A binder for this site on the putative polyhydroxyalkanoic acid system protein from Nannocystis has to cover an exposed patch of hydrophobic side chains while accommodating the lysines and polar groups around its rim. The starting point was an 83-residue helical minibinder. All structures and changes in binding described here were computed, and none was measured.

Target sequence: MPKINLSRNHSLEPAVIKERITTLGAKLQEKYQAKTSWADDRTLNVKGTGVEGKLVISDNKVDVNLDLGFMLTPLKGKIEETLGKELEKLTAAS

Starting binder: MSEEEERERLLRILFIIIRIIEELIEELERKGGRGAARAFRRAMELVIRAFRNGEISVKDAVNLLMIILEFLREEAEEIEKEQ

The two are predicted to dock like this:
């Protein structure tokens, strides 16, 4: 089972990073029909066909841990690249 | 809608998505993206095989192919910009 584990540093205030992660969650739901739900103020669970995992906010970083359905194995690199770019954007200081 | 009617609708959608993916894969191949095209084709083949074997529902197959299509569109756009 292919796994995606990403981490990016951030220096954002808690409310700002949470809002950006919420926006990413909405995008995941819209584009990939992945349901998201907050388990607490820092953990966004992600579940959809072919994807399951979480995004975790810490004071200075965001971690993404996803399991991909085996049918998506050939695309792991592309999915990881796209998510990495999105995570870099949302953790940027602007 | 009955379960049978929903399944027939999803089967029609499934075949439409497969044709769109095939067309975009062929376009990607023509534009020099053969490595990427092979990856997308393999992913689609795995989904179709799982569906034919009864391992996933038609709804799950449609959802997985939509994911493949979304990434395929992005790759085709990236290759187009390099032209």
């Amino acid at each position: 089972m292919p796994k995606i584990n990403l981490s990016r540093n951030h220096s954002l205030e808690p409310a700002v990073i949470k809002e950006r992660i919420t926006t990413l969650g909405a995008k995941l739901q819209e584009k990939y029909q992945a349901k998201t739900s907050w388990a607490d103020d820092r953990t966004l669970n992600v579940k959809g066909t072919g994807v399951e995992g979480k995004l975790v906010i810490s004071d200075n970083k965001v971690d993404v841990n996803l399991d991909l359905g085996f049918m998506l194995t050939p695309l792991k690199g592309k999915i990881e690249e796209t998510l990495g770019k999105e995570l870099e954007k949302l953790t940027a200081a602007s | 809608m009955s379960e049978e009617e929903e399944r027939e609708r999803l089967l029609r959608i499934l075949f439409i998505i497969i044709r769109i993916i095939e067309e975009l894969i062929e376009e990607l191949e023509r534009k020099g993206g053969r490595g990427a095209a092979r990856a997308f084709r393999r992913a689609m083949e795995l989904v179709i095989r799982a569906f034919r074997n009864g391992e996933i529902s038609v709804k799950d197959a449609v959802n997985l192919l939509m994911i493949i299509l979304e990434f395929l569109r992005e790759e085709a756009e990236e290759i187009e910009k390099e032209q």

The binder's second helix lay against target Phe70, Met71, Pro74 and Leu75. Its third helix ran from target Thr49 past Leu72 and Tyr32 to Lys78, Ile79 and Thr82. Each variant was compared with the working design, the best one up to that point.

The first variant combined R42E and A43V, and predicted affinity was much lower. Both second-helix positions still touched target Pro74, and Val43 also reached Leu72, but binder Ile67 and Ile68 lost contacts with target Leu72 and Leu75, respectively. The branched valine may have shifted the packing, although the charge reversal could also have mattered.

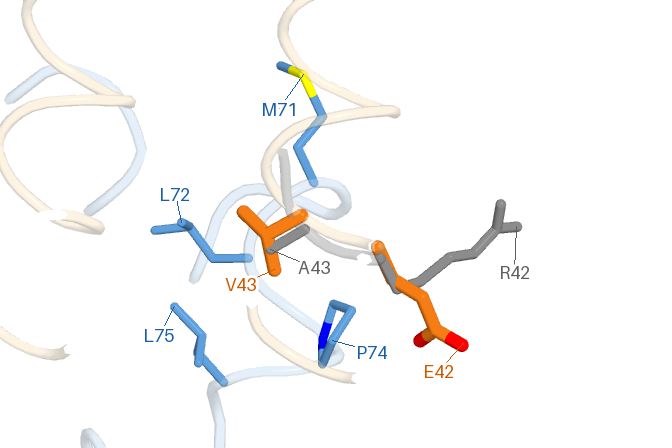
R42E and A43V beside target Leu72, Pro74 and Leu75, with old side chains gray, new ones orange and target residues blue. Each close-up shows one of several predicted models, with close polar atoms joined by dashes; some don't hold up in repeat predictions, and the text doesn't count them.

L46M, E74L and E75Y together also gave much lower predicted affinity. Binder Met46 kept the leucine's partners, and Leu74 remained peripheral. Tyr75 rested against target Lys78 but could not replace the glutamate's salt bridge, a plausible source of the loss.

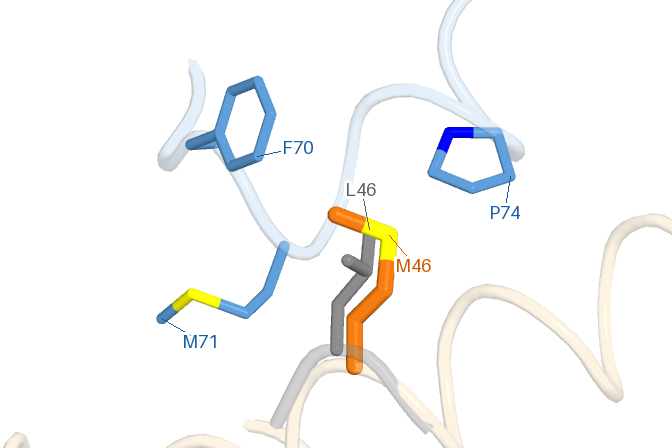
L46M beside target Phe70, Met71 and Pro74.

With A43V, D60N and E74V, predicted affinity fell sharply. Binder Asn60 lost the aspartate's hydrogen bond to target Thr49, and Val74 made no lasting contact. The same third-helix contacts disappeared as in the earlier valine variant, suggesting crowding at binder position 43.

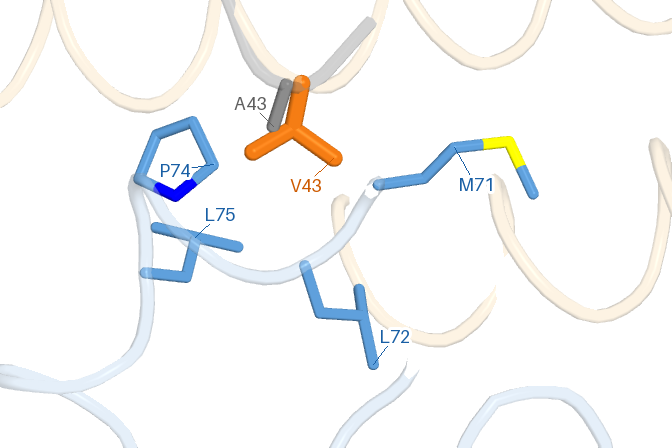
A43V among target Met71, Leu72, Pro74 and Leu75.

The third-helix swaps L64I, I67M and F71W lowered predicted affinity. Binder Ile64 traded target Leu72 for Met71, Met67 kept the isoleucine's partners, and Trp71 added Lys78 to the phenylalanine's contacts. Binder Ile68 meanwhile came away from target Leu75, so the extra reach may have cost packing nearby.

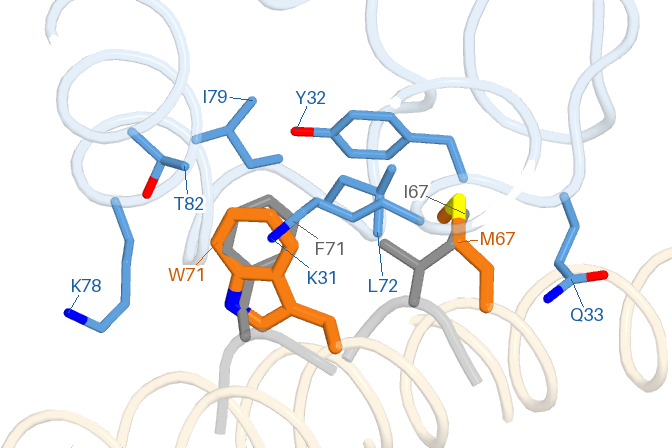
I67M and F71W near target Tyr32, Leu72, Lys78, Ile79 and Thr82.

Pairing I68S with F71W left predicted affinity far lower. Binder Trp71 spread to target Lys31 and Lys78, but Ser68 only grazed Leu72 and Leu75, which the isoleucine had covered. Serine probably offered too little nonpolar surface for those leucines.

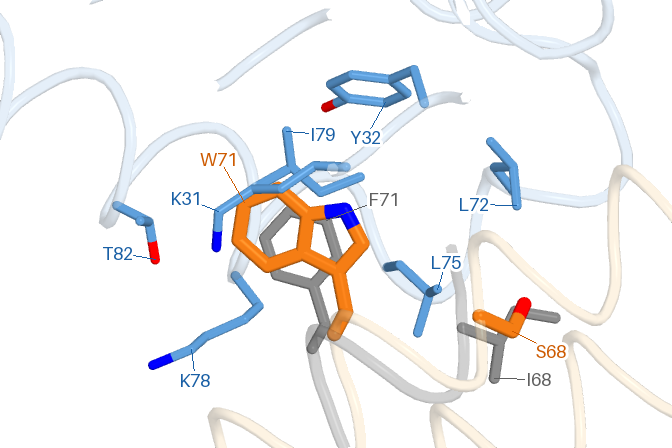
I68S and F71W near target Tyr32, Leu72, Leu75 and Ile79.

For F71L with E78D, predicted affinity was higher. Binder Leu71 kept target Tyr32 and Ile79 while exchanging Thr82 for Lys78. The shorter Asp78 retained the salt bridge to target Lys78 and added one to Lys85, although it and binder Glu75 now sat near the target's like-charged Glu81. Either an easier fit or the added charge pairing could explain the gain. Both swaps entered the working design.

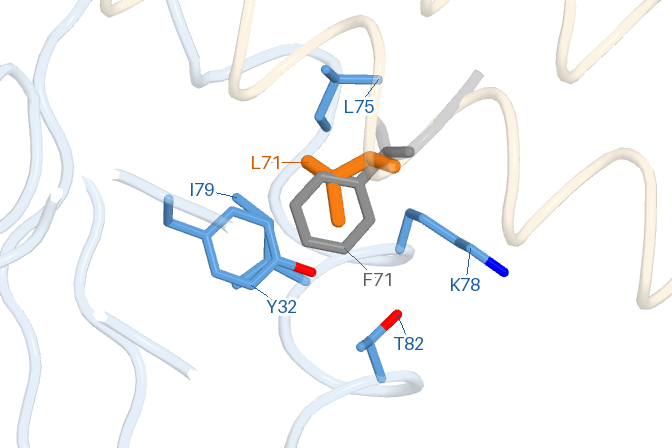
F71L among target Tyr32, Leu75, Lys78, Ile79 and Thr82.

L46R, M66N and I68T raised predicted affinity. Binder Arg46 preserved the leucine's packing on target Phe70, Met71 and Pro74 and added a hydrogen bond to the Phe70 backbone. Where the methionine had made no lasting contact, binder Asn66 hydrogen-bonded to target Gln33 and the Lys31 backbone. Thr68, which has a methyl group that serine lacks, still covered target Leu75. The new bonds may have outweighed the loss of binder Glu70's salt bridge to target Lys31. All three swaps were carried forward.

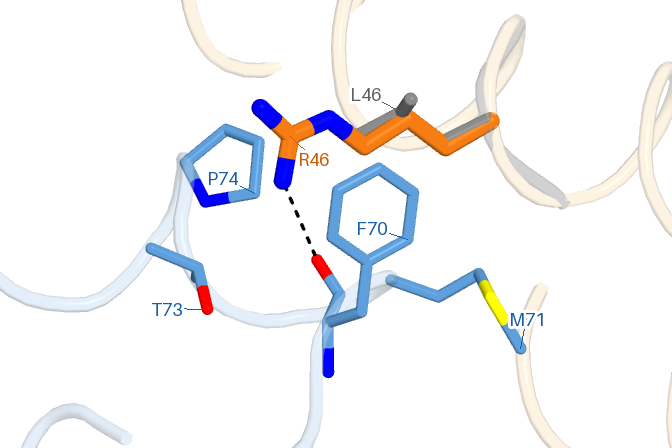
L46R beside target Phe70, Met71, Thr73 and Pro74.

Predicted affinity was essentially unchanged by A43S, D60A and I67T. Binder Ser43 added a hydrogen bond to the target Met71 backbone, Ala60 drew back from Thr49, and Thr67 kept the isoleucine's contacts with Tyr32 and Leu72. Gains and losses may have canceled, and the working design stayed as it was.

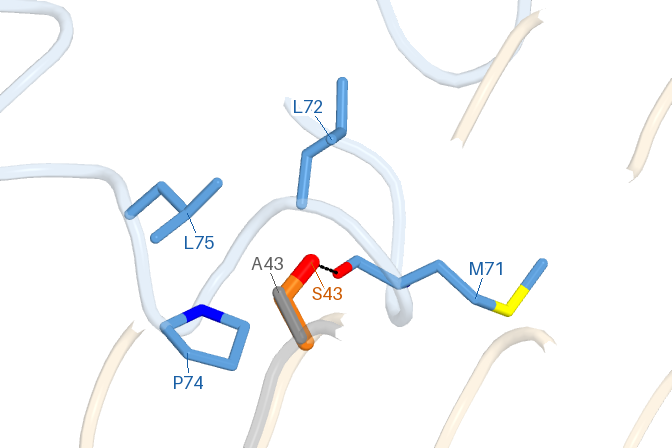
A43S near target Met71, Pro74 and Leu75.

When A43S came with E75T, predicted affinity was lower. The serine formed the same backbone bond, while binder Thr75 replaced the salt bridge to target Lys78 with a hydrogen bond. Since serine had just been tolerated, the missing charge was the likelier cause.

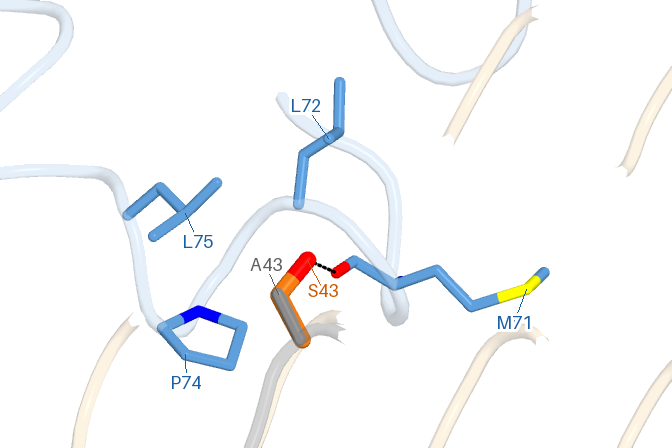
A43S beside target Met71, Leu72, Pro74 and Leu75.

F40N plus A43S brought a large drop in predicted affinity. Binder Ser43 behaved as before, and Asn40 still touched target Leu75. A small polar amide, however, probably shielded that leucine poorly compared with a phenyl ring.

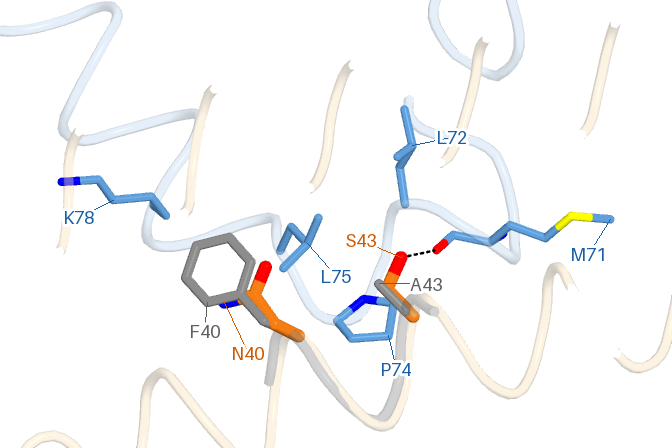
F40N and A43S near target Met71, Pro74 and Leu75.

The variant with A43I and I56A had much lower predicted affinity. Binder Ile43 reached the same target residues as alanine, while shortening loop residue Ile56 removed its contact with target Met71. Binder Arg42 and Ala50 also lost their hold on target Pro74 and Met71, respectively, consistent with a bulky residue propping the second helix away.

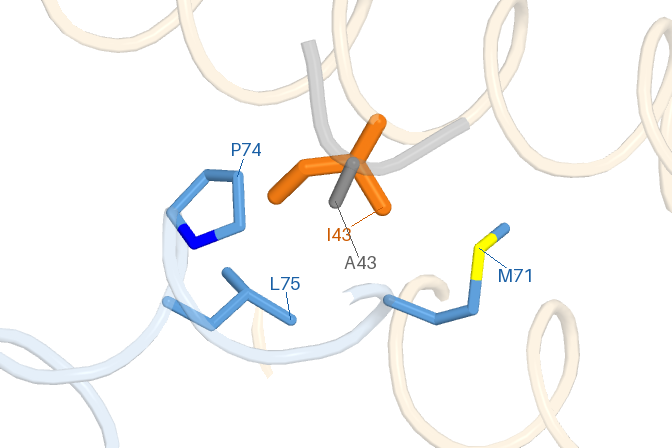
A43I against target Met71, Pro74 and Leu75.

Predicted affinity went down with N63Q, L64F and E74P. Binder Gln63 kept the hydrogen bond to target Thr49, and Phe64 added Gly50 to the leucine's contacts. The new proline lost the glutamate's packing on target Lys78 and its hydrogen bond to Thr82, and may also have strained the third helix.

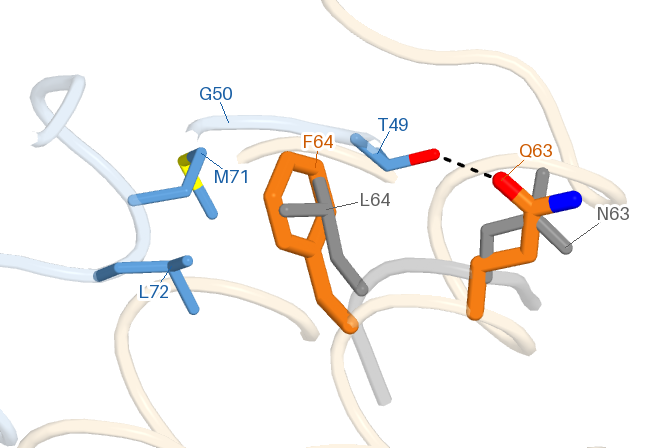
N63Q and L64F near target Thr49, Gly50, Met71 and Leu72.

Combining R46K and E75K made predicted affinity far lower. Binder Lys46 packed like arginine but lost the bond to the target Phe70 backbone. Binder Lys75 hardly reached target Lys78, and a salt bridge gave way to a presumably repulsive pairing.

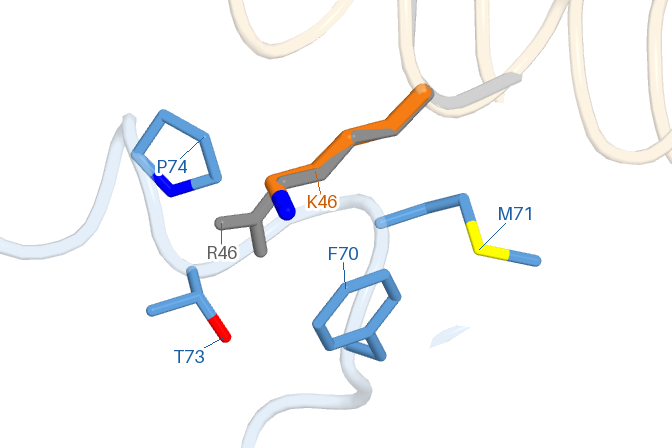
R46K beside target Phe70, Met71 and Pro74.

A39G, F40W and E70N cut predicted affinity substantially. Binder Trp40 extended from target Leu75 to Lys78, while binder Leu71 and Glu74 lost touch with that lysine. Asn70 gained a bond to the target Lys31 backbone as Asn66 lost its own. Contacts were largely reshuffled, and Gly39, at the edge of the interface, may have loosened the second helix.

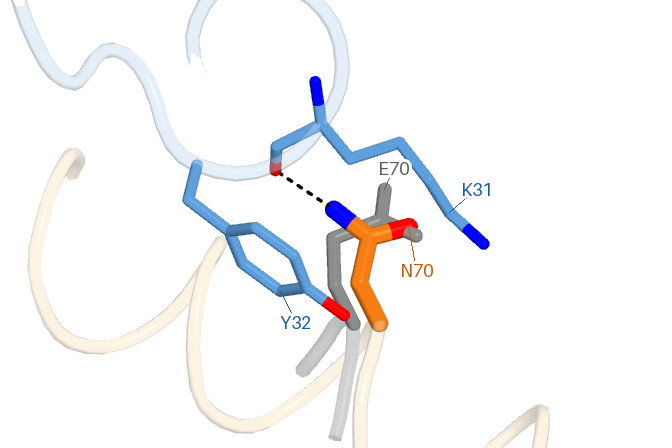
E70N beside target Lys31 and Tyr32.

I17F with E74S left predicted affinity about level, and neither was kept. Binder position 17, in the first helix, stayed clear of the target. Ser74 gave up the glutamate's contacts with target Thr82 but hydrogen-bonded to Lys78, apparently an even trade.

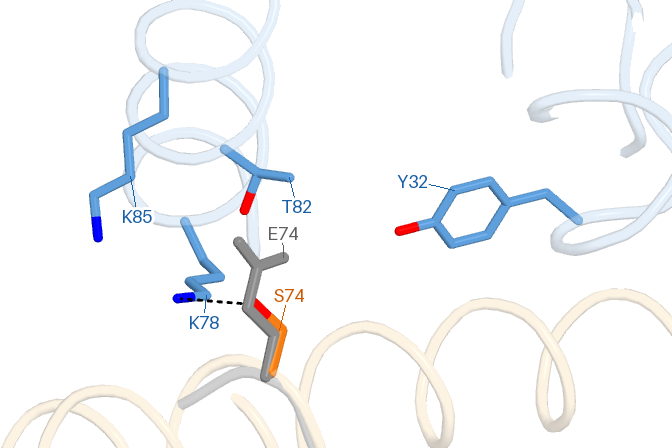
E74S near target Lys78, Thr82 and Lys85.

With F40L and R46K, predicted affinity was much lower. Binder Leu40 still touched target Leu75, though with a smaller side chain, and Lys46 again missed the Phe70 backbone bond. Binder Ala50 and Glu74 lost packing too. Both swaps were plausible culprits, and neither was tested alone.

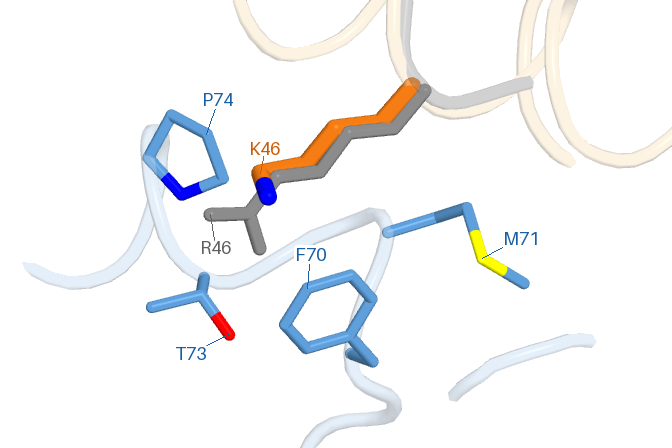
R46K near target Phe70, Met71, Thr73 and Pro74.

The best design overall carried L46R, M66N, I68T, F71L and E78D. Its predicted affinity was higher than the starting binder's, and its interface was modelled with confidence.

Final binder: MSEEEERERLLRILFIIIRIIEELIEELERKGGRGAARAFRRAMERVIRAFRNGEISVKDAVNLLNITLELLREEAEDIEKEQ

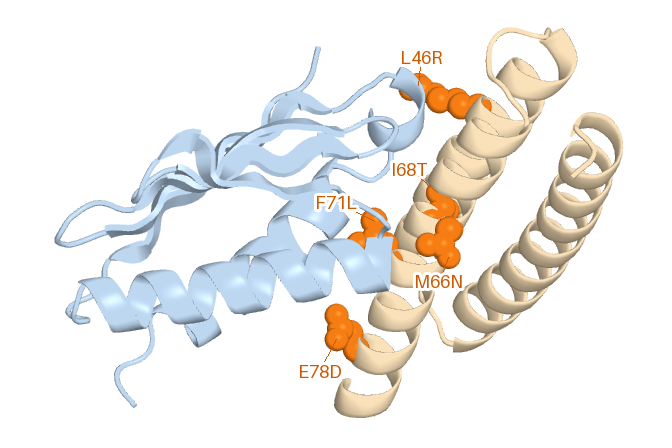
The final complex, with the target pale blue, the binder pale orange and the changed side chains as orange spheres.

The predictions favor a close-fitting nonpolar center with polar anchors around it, although the swaps came in groups and individual roles remain inferences. Against target Met71, Pro74 and Leu75, the binder did best with phenylalanine at 40, a small residue at 43, and Val47, Ala50 and Ile56 covering the methionine. Binder Leu64, Ile67, Thr68 and Leu71 supplied medium-sized side chains for target Leu72, Tyr32, Leu75 and Ile79.

At the rim, the models favor binder Arg46 for the target Phe70 backbone, Asn63 for Thr49, and Asn66 for Gln33 and the Lys31 backbone. They also favor acids at binder positions 75 and 78, facing target Lys78 and Lys85. On the binder, they argue against branched bulk at 43, lysine at 46, tryptophan at 71, proline at 74, replacing Phe40 and removing the negative charge at 75.